# Editing a minibinder against egg-white cystatin

Our target is egg-white cystatin.

Target sequence: MSFGWGLALFCYLSLWDLARTSNVLYLEKPNSTTRPGFPRPMNTNDPGVRRAARFGVYRYNNSSNDIFLFKESCITKAMVQVVRGLKYMLNVEIGRTVCDKRGHSNLDSCDFQKKKKLQQMFRCYFEVWTVPWLQRVQVLLALCH

Starting binder: NQEKIEEIERQIQETYGIGKYFHKLYEEAKENGDEEMEQKYSRIINILAELALELVEMKFALQ

Predicted complex (target, then binder):
Amino acid sequence: MSFGWGLALFCYLSLWDLARTSNVLYLEKPNSTTRPGFPRPMNTNDPGVRRAARFGVYRYNNSSNDIFLFKESCITKAMVQVVRGLKYMLNVEIGRTVCDKRGHSNLDSCDFQKKKKLQQMFRCYFEVWTVPWLQRVQVLLALCH
Amino acid sequence: NQEKIEEIERQIQETYGIGKYFHKLYEEAKENGDEEMEQKYSRIINILAELALELVEMKFALQ
Repeated sequence: MSFGWGLALFCYLSLWDLARTSNVLYLEKPNSTTRPGFPRPMNTNDPGVRRAARFGVYRYNNSSNDIFLFKESCITKAMVQVVRGLKYMLNVEIGRTVCDKRGHSNLDSCDFQKKKKLQQMFRCYFEVWTVPWLQRVQVLLALCH
Repeated sequence: NQEKIEEIERQIQETYGIGKYFHKLYEEAKENGDEEMEQKYSRIINILAELALELVEMKFALQ
């Protein structure tokens, strides 16, 4: 016999949390001001945003025919949407580095090209889906130009 | 604020543990064709993802 279902519901609906975001805590009712899964802006320095951008860069490098690895130089816009995990939608500038693609270098240690004739930058849009507690990452879209 | 950062990190890991549990239940419901439980677990997973995101942002703000 499940004891305390009424108490569990009462504790679950803690009024302290409801005072700040009361409509969001009613999972079974629509919230006209906030809806589950609605995209929202993110700080471009957020560690999840930076990690997602790096996975977009991995996808780009994996499909690239360039001699050198590319690396994210600037995340110019970040959005996140909750979809049984976190879907990041990112505008990212990537630049050619000094690291040879076949050298298997860690991108963190790769400096950008300094010689003008070797410099190349692309503007990319990445969609990256992550489930942090499963260590699952999937690059859904990577478009660079 | 090292003590606060460590406490938030514990909360993040607890949230991840709960997320992993419900994600397993979600996948089992989906495999079994139990659409009602699939939807309930999906909603719970979304709540946990929102909580985890807030905790990570709070931790980041202290660094």

Every structure and every effect on binding here is a model's prediction, presumably a sensible guess, and none is measured.

## Variant 1

We begin with binder edits G19L, E27L, L53F and E54D. On the target, G19 hydrogen-bonds to W133 through its backbone, E27 and E54 form salt bridges with R136 and R40, and L53 rests against M42, V80 and L86.

The combination is predicted to be very harmful, and the model cannot place the binder confidently. Crowding or lost charge pairing could be responsible. The starting design remains our reference, the best so far.

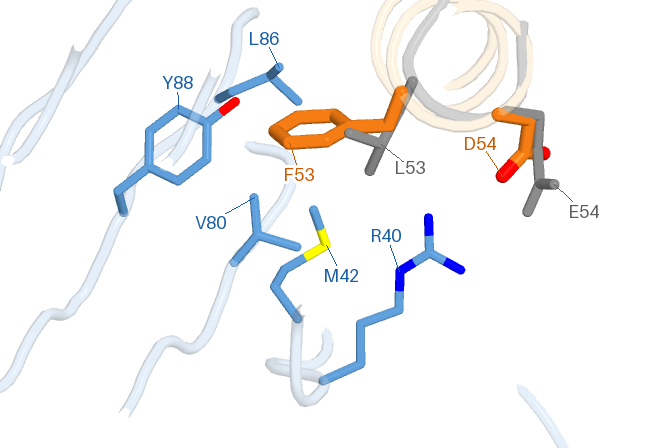
L53F and E54D overlaid on the earlier pose near target R40, M42 and L86, with old side chains gray, new ones orange and target residues blue. Here and below, any dashes link polar atoms that lie close in one sampled model; a bond that most other predictions lack is treated as absent in the text.

## Variant 2

Now take E57Q and M58Q. E57 lies against the target's M42, close to the negative D46, while M58 has no steady partner.

This pair is predicted to be helpful and becomes the reference. Q57 only grazes M42 and D46, and Q58 stays free. The binder shifts, bringing Q11 and E14 onto the target's W5 and giving up E54's salt bridge. Relief of charge repulsion is a plausible reason, though neither edit is tested alone.

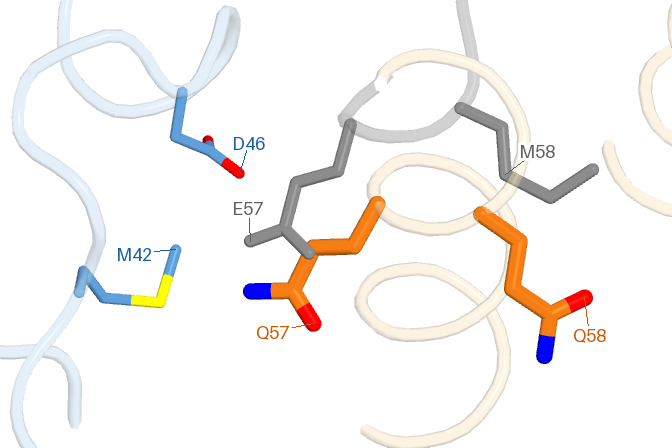
E57Q and M58Q beside target M42 and D46.

## Variant 3

Next come F22Y and I44T. F22 touches the target's F10 and L13, and I44 touches its L13 and W16.

The prediction is that they are harmful, so we keep the reference. As the pose moves, Y22 just brushes target T21 and T44 has no lasting contact. Making this hydrophobic face more polar may cost something, but we cannot assign that cost to either edit.

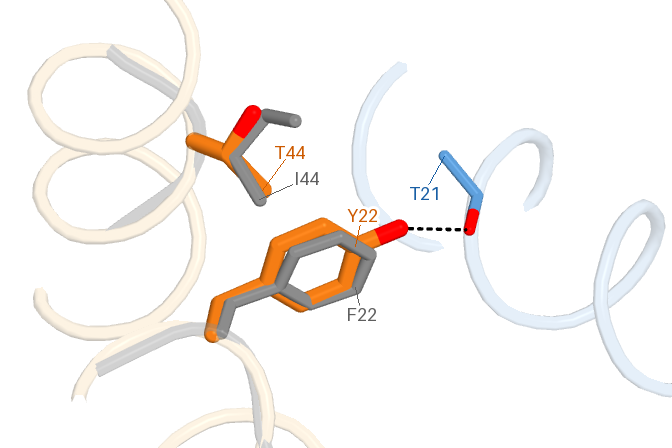
F22Y and I44T near target T21, with the old binder overlaid on the new pose.

## Variant 4

Consider Y21F, F22V, S42G and L51R. Among target residues, Y21 meets F10, F22 meets F10 and L13, S42 meets R84, and L51 meets W5 and L9.

These edits are predicted to be harmless, with no gain, and the reference stands. In the shifted pose G42 skims R84 and the other new residues lose contact. Apparently, holding the target's N-terminal stretch matters little.

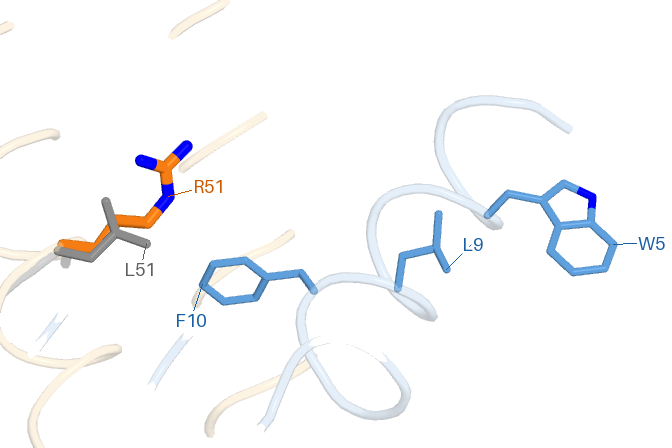
L51R with target W5, L9 and F10.

## Variant 5

Here we have I45T, A49G, E50I and Q57H. I45 sits against the target's R84 and W133, and A49 against G85 and W133. E50 now pairs with target R40, and Q57 grazes M42 and D46.

Together they are predicted to be severely harmful, and we drop them. The binder moves: T45 keeps the same partners, G49 hardly reaches the target, I50 meets V24, P36 and V82, and H57 meets M42. Thinner hydrophobic packing and the missing salt bridge are both candidate causes.

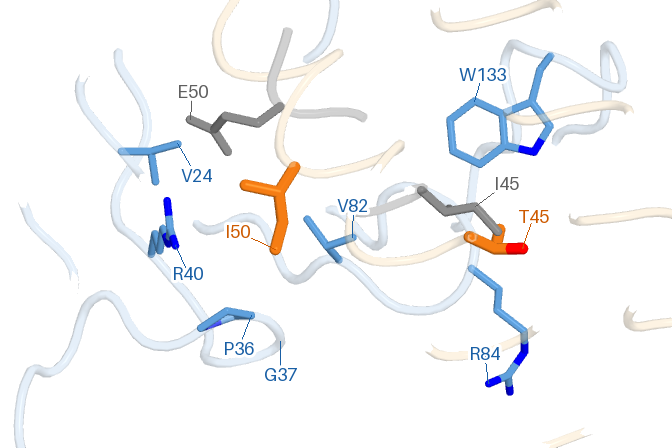
E50I and I45T among target R40, V82, R84 and W133.

## Variant 6

We turn to Q11L, I18L, H23D and R43Q. On the target, Q11 touches W5, I18 touches G6, L9 and F10, and R43 touches W16. H23 hydrogen-bonds to W133 and leans on V131 and L134.

This set is predicted to be neutral and is not adopted. After a shift, L11 and Q43 are free, L18 meets target C11, and D23 retains the bond to W133. That bond may matter more than histidine's packing.

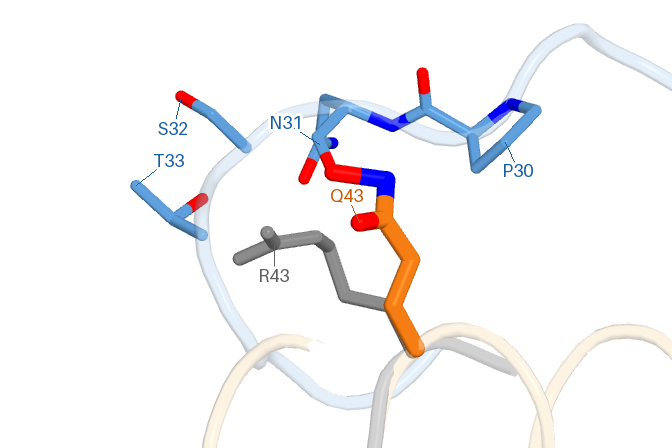
R43Q near target P30, N31, S32 and T33, with the old binder overlaid on the new pose.

## Variant 7

What about R43Y and I47L? R43 rests on the target's W16, and I47 has no regular contact.

Harmless, the model predicts, but no improvement on the reference. Neither new side chain settles on the target, which suggests that the W16 contact is dispensable.

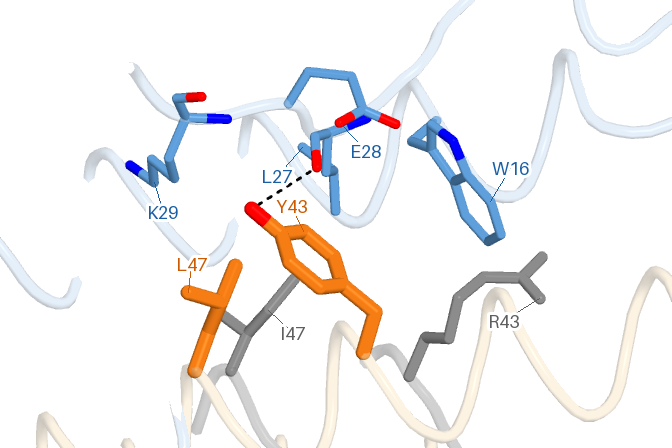
R43Y and I47L with target W16, L27, E28 and K29.

## Variant 8

This variant carries T15L, Y26D, I45F and L53Q. T15 skims the target's W5, L9 and W133, and Y26 both leans on and hydrogen-bonds to its R84. I45 touches target R84 and W133, and L53 touches M42, V80 and L86.

The edits are predicted to be harmful, so the reference holds. In a shifted pose, L15 grazes target L18 and F45 keeps the same partners. D26 forms a salt bridge with R84, while Q53 hydrogen-bonds to R40 and still touches M42 and L86. These polar links may be poor substitutes for aromatic and leucine packing.

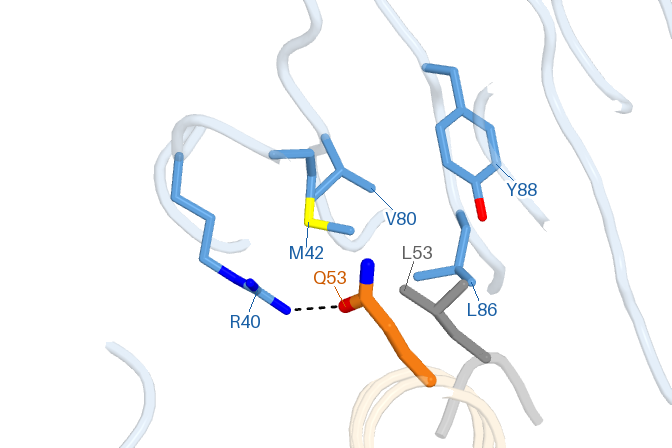
L53Q among target R40, M42, V80 and L86.

## Variant 9

Now look at I18K, F22Y, H23Q and I45L. I18 and F22 lie on the target's N-terminal stretch, both touching F10. H23 bonds to target W133 and touches V131 and L134, while I45 contacts R84 and W133.

The group is predicted to be helpful, and all of it enters the new reference. K18 is free and Y22 grazes target R20. Q23 keeps W133 and L134, and L45 keeps R84 and W133. The binder shifts away from target W5, and its A49 gains L86. A better fit around W133 may explain the gain, but no single edit earns the credit. F22Y, remember, also appears in variant 3.

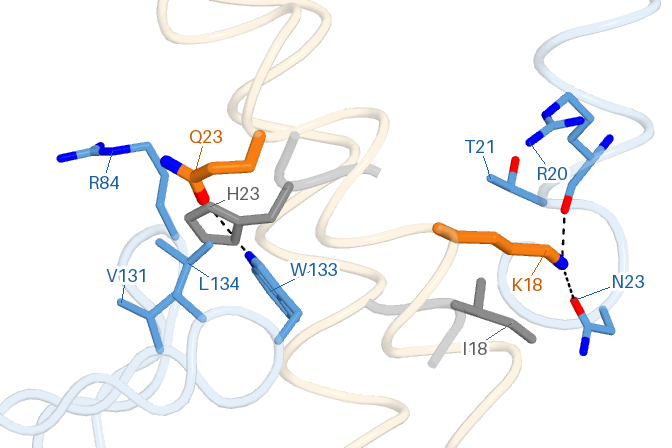
H23Q and I18K with target R20, R84, W133 and L134.

## Variant 10

Our edits here are K24R, I47V, V56S and F60A. K24 has no steady partner, I47 grazes the target's L25, V56 grazes its P47, and F60 rests on that proline.

They are predicted to be harmless, and we stay with the reference. R24 and S56 are free, V47 meets target L27, and A60 still reaches P47. A large ring seems unnecessary at position 60.

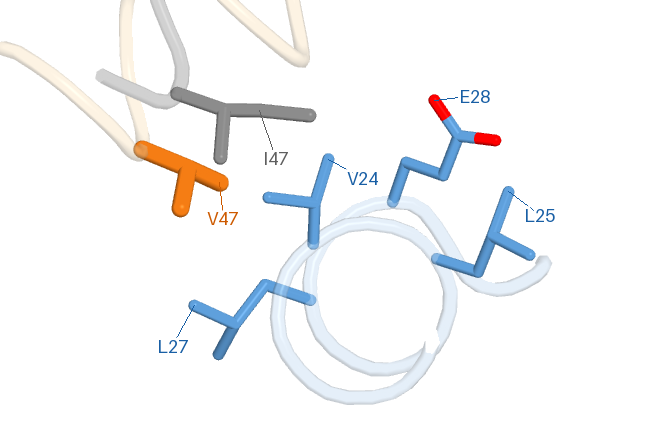
I47V beside target V24, L25, L27 and E28.

## Variant 11

Take A49I and F60W. A49 nestles against the target's G85, L86 and W133, and F60 touches its P47.

This pair is predicted to be harmful and is set aside. I49 adds target V82 and R84, and W60 adds N45 and D46. But the binder shifts, so L45 loses R84 and L53 loses M42. The extra bulk probably pushes neighbouring side chains off their partners.

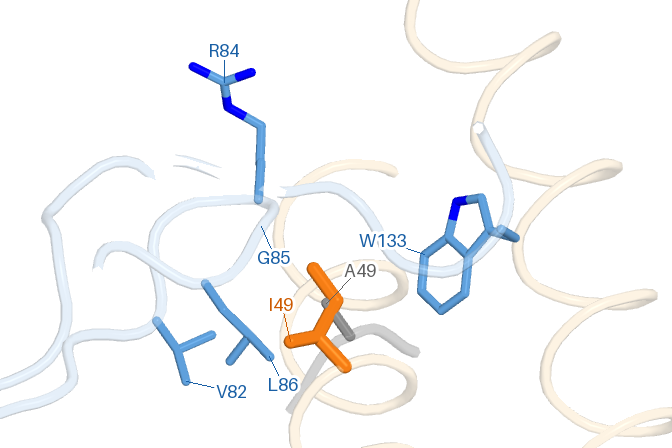
A49I among target V82, R84, G85, L86 and W133.

## Variant 12

Next are Y16R, G19A, K40E and L45N. Y16, G19 and L45 all border the target's W133, G19 only lightly. Y16 also touches target P132, L45 touches R84, and K40 is free.

The model predicts that this is very harmful, and no reliable pose emerges. We keep the reference. A likely reason is that polar side chains replace much of the hydrophobic surface around the tryptophan.

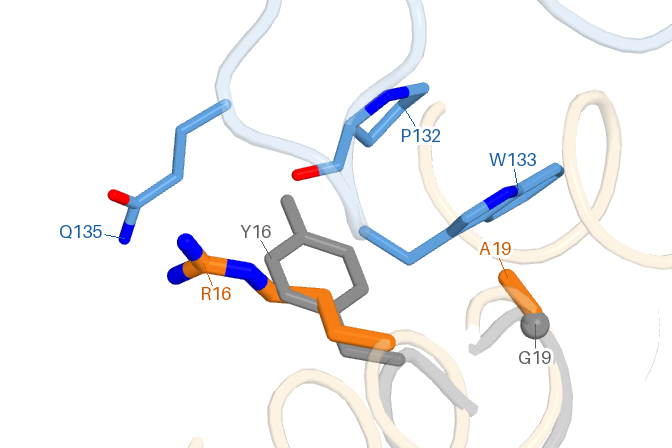
Y16R and G19A overlaid on the earlier pose near target P132, W133 and Q135.

## Variant 13

We move to L53I and F60L. L53 lies against the target's M42 and L86, and F60 against its P47.

Conservative as they look, these edits are predicted to be strongly harmful, and we discard them. I53 keeps its partners and adds target V80, while L60 leaves P47. The pose shifts, and Q57 loses the hydrogen bond it has been making to target D46. Since position 60 tolerates alanine, isoleucine's branching near the backbone at 53 is a reasonable, unproven suspect.

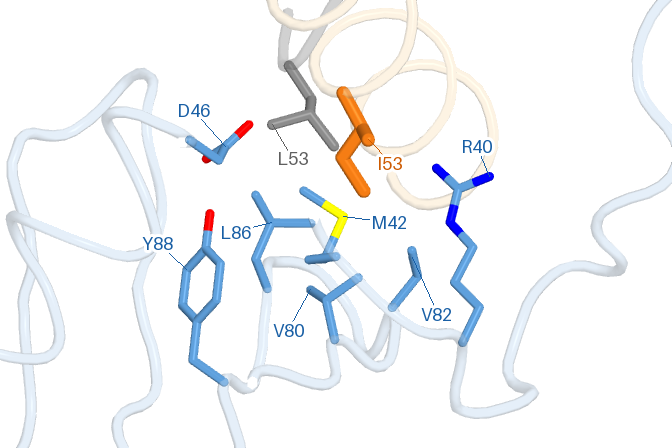
L53I among target M42, D46, V80 and L86.

## Variant 14

Now we try Y22F and I47D. Y22 only brushes the target's R20, and I47 its L25.

The predicted effect is neutral, leaving the reference in place. Neither replacement holds a contact, so both positions appear peripheral.

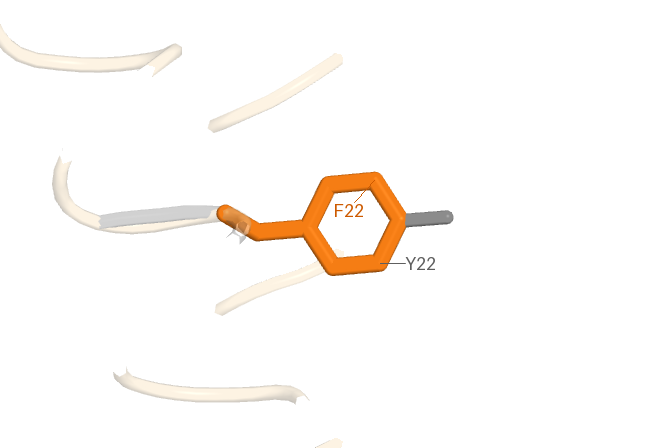
Y22F, with the old binder overlaid on the new pose and no target residue close enough to draw.

## Variant 15

Consider G19L with L45V. G19 lightly touches the target's W133, and L45 contacts both that ring and R84.

These are predicted to be harmful, and neither is kept. L19 now presses on W133, but V45 loses it, as does the binder's L48 when the pose shifts. Perhaps leucine fills space the ring needs, while valine is too short to reach it.

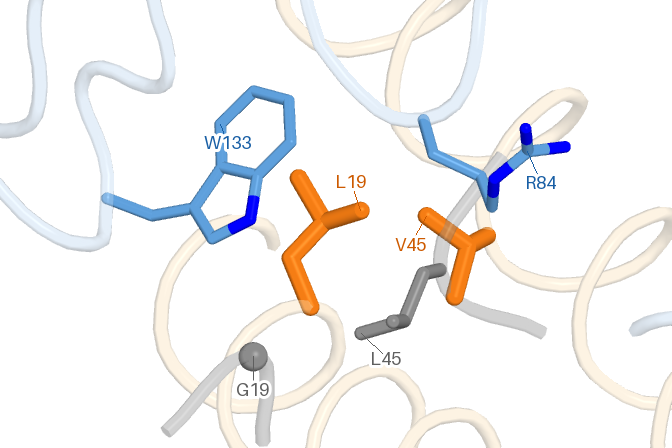
L45V and G19L beside target R84 and W133.

## Variant 16

Here the edits are G19I, N46F, E50W and Q57H. On the target, G19 grazes W133, N46 touches V82 and hydrogen-bonds to R84's backbone, E50 pairs with R40, and Q57 bonds to D46.

The set is predicted to be severely harmful, so the reference stays. The binder docks differently, with I19 free, F46 and W50 on target R123, and H57 near K77. Losing the polar links that position it may be why the original site is abandoned.

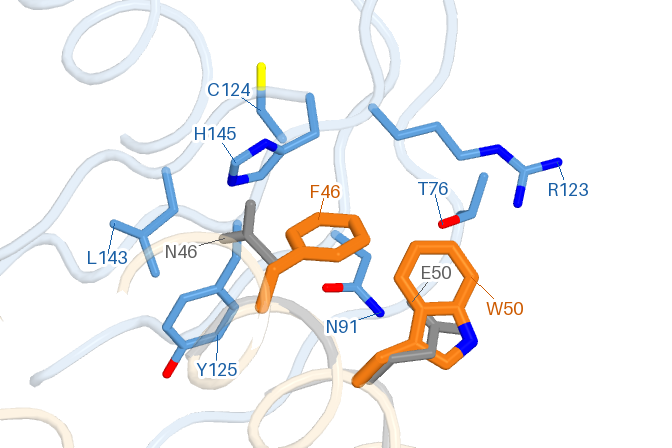
N46F and E50W near target N91, R123 and Y125, with the old binder overlaid on the new pose.

## Variant 17

Look at Y26Q and E50M. Y26 lies along the target's R84 and hydrogen-bonds to it, and E50 forms the salt bridge with target R40.

Very harmful is the prediction, and we retain the reference. The binder shifts, leaving Q26 scarcely touching R84 and M50 scarcely touching V82. Releasing both arginines at once probably accounts for the loss.

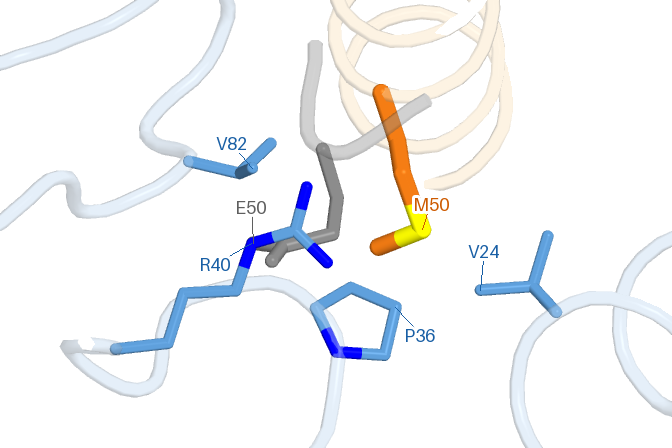
E50M among target V24, P36, R40 and V82.

## Variant 18

This time we have K18N, G19V, Q23F and S42D. K18 is free, G19 skims the target's W133, Q23 bonds to W133 and touches L134, and S42 rests on target R84.

The variant is predicted to be highly harmful and is dropped, with no trustworthy pose to inspect. Phenylalanine cannot supply glutamine's hydrogen bond, and valine may crowd W133. Every variant that replaces G19 fares worse, though always alongside other edits.

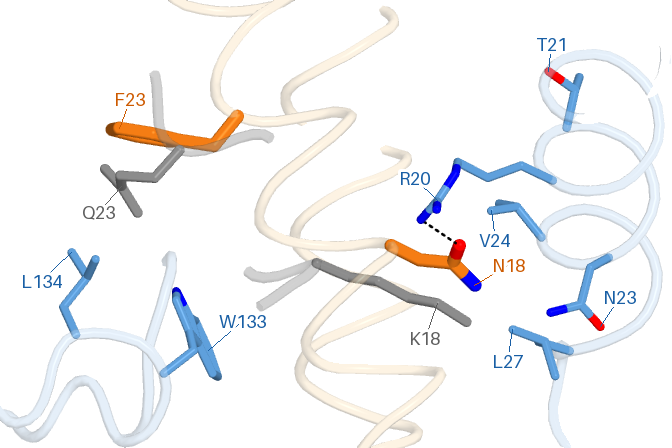
K18N and Q23F with target R20, T21, W133 and L134.

## Variant 19

Now take K20R and L45W. Both old side chains touch the target's W133, and L45 also touches its R84.

The pair is predicted to be very harmful, and the reference is unchanged. R20 adds a hydrogen bond to the backbone of target W133, and W45 adds V131. Yet the pose shifts, pulling S42 off target R84 and A49 off L86. Tryptophan may simply be too large here.

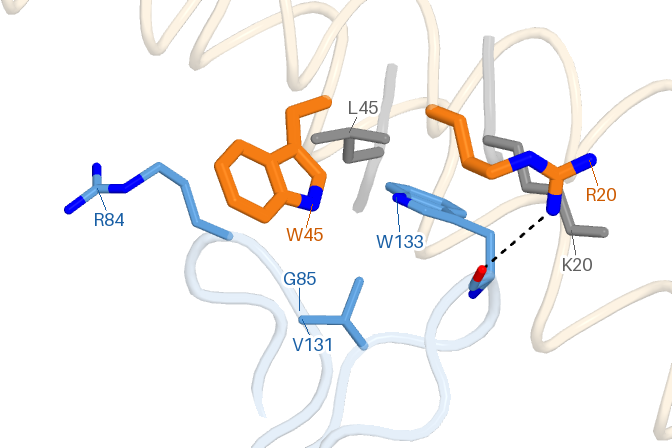
L45W and K20R with target R84, G85, V131 and W133.

## What this target wants

Our best design is variant 9, which carries I18K, F22Y, H23Q and I45L on top of E57Q and M58Q. It is predicted to be far better than the start, with a confidently modelled interface.

Final binder: NQEKIEEIERQIQETYGKGKYYQKLYEEAKENGDEEMEQKYSRILNILAELALELVQQKFALQ

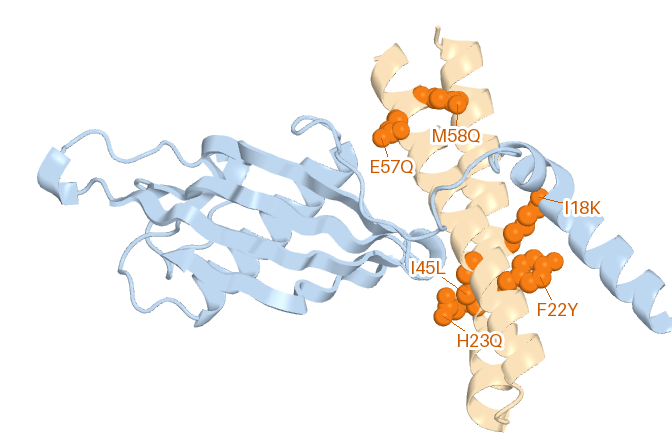
The whole final complex, with the target pale blue, the binder pale orange and side chains that differ from the start as orange spheres.

The predictions favor a close fit around the target's W133, built from the binder's Y16, K20, L45, L48 and A49. They prefer glycine at 19, leucine at 45, alanine at 49 and a hydrogen-bonding side chain such as glutamine at 23.

Along the target's R84, they favor the binder's aromatic Y26 and the hydrogen bond from N46 to the target backbone. Farther along, they favor an acidic E50 opposite target R40, leucine at 53 against M42 and L86, and neutral glutamine at 57 beside the acidic D46. Binder positions 18, 22, 43 and 47 look forgiving.

Because the edits come in groups, each preference is an inference. Still, the predictions argue against crowding W133, stripping its hydrophobic surroundings, giving up either arginine, or adding bulk just to make more contacts.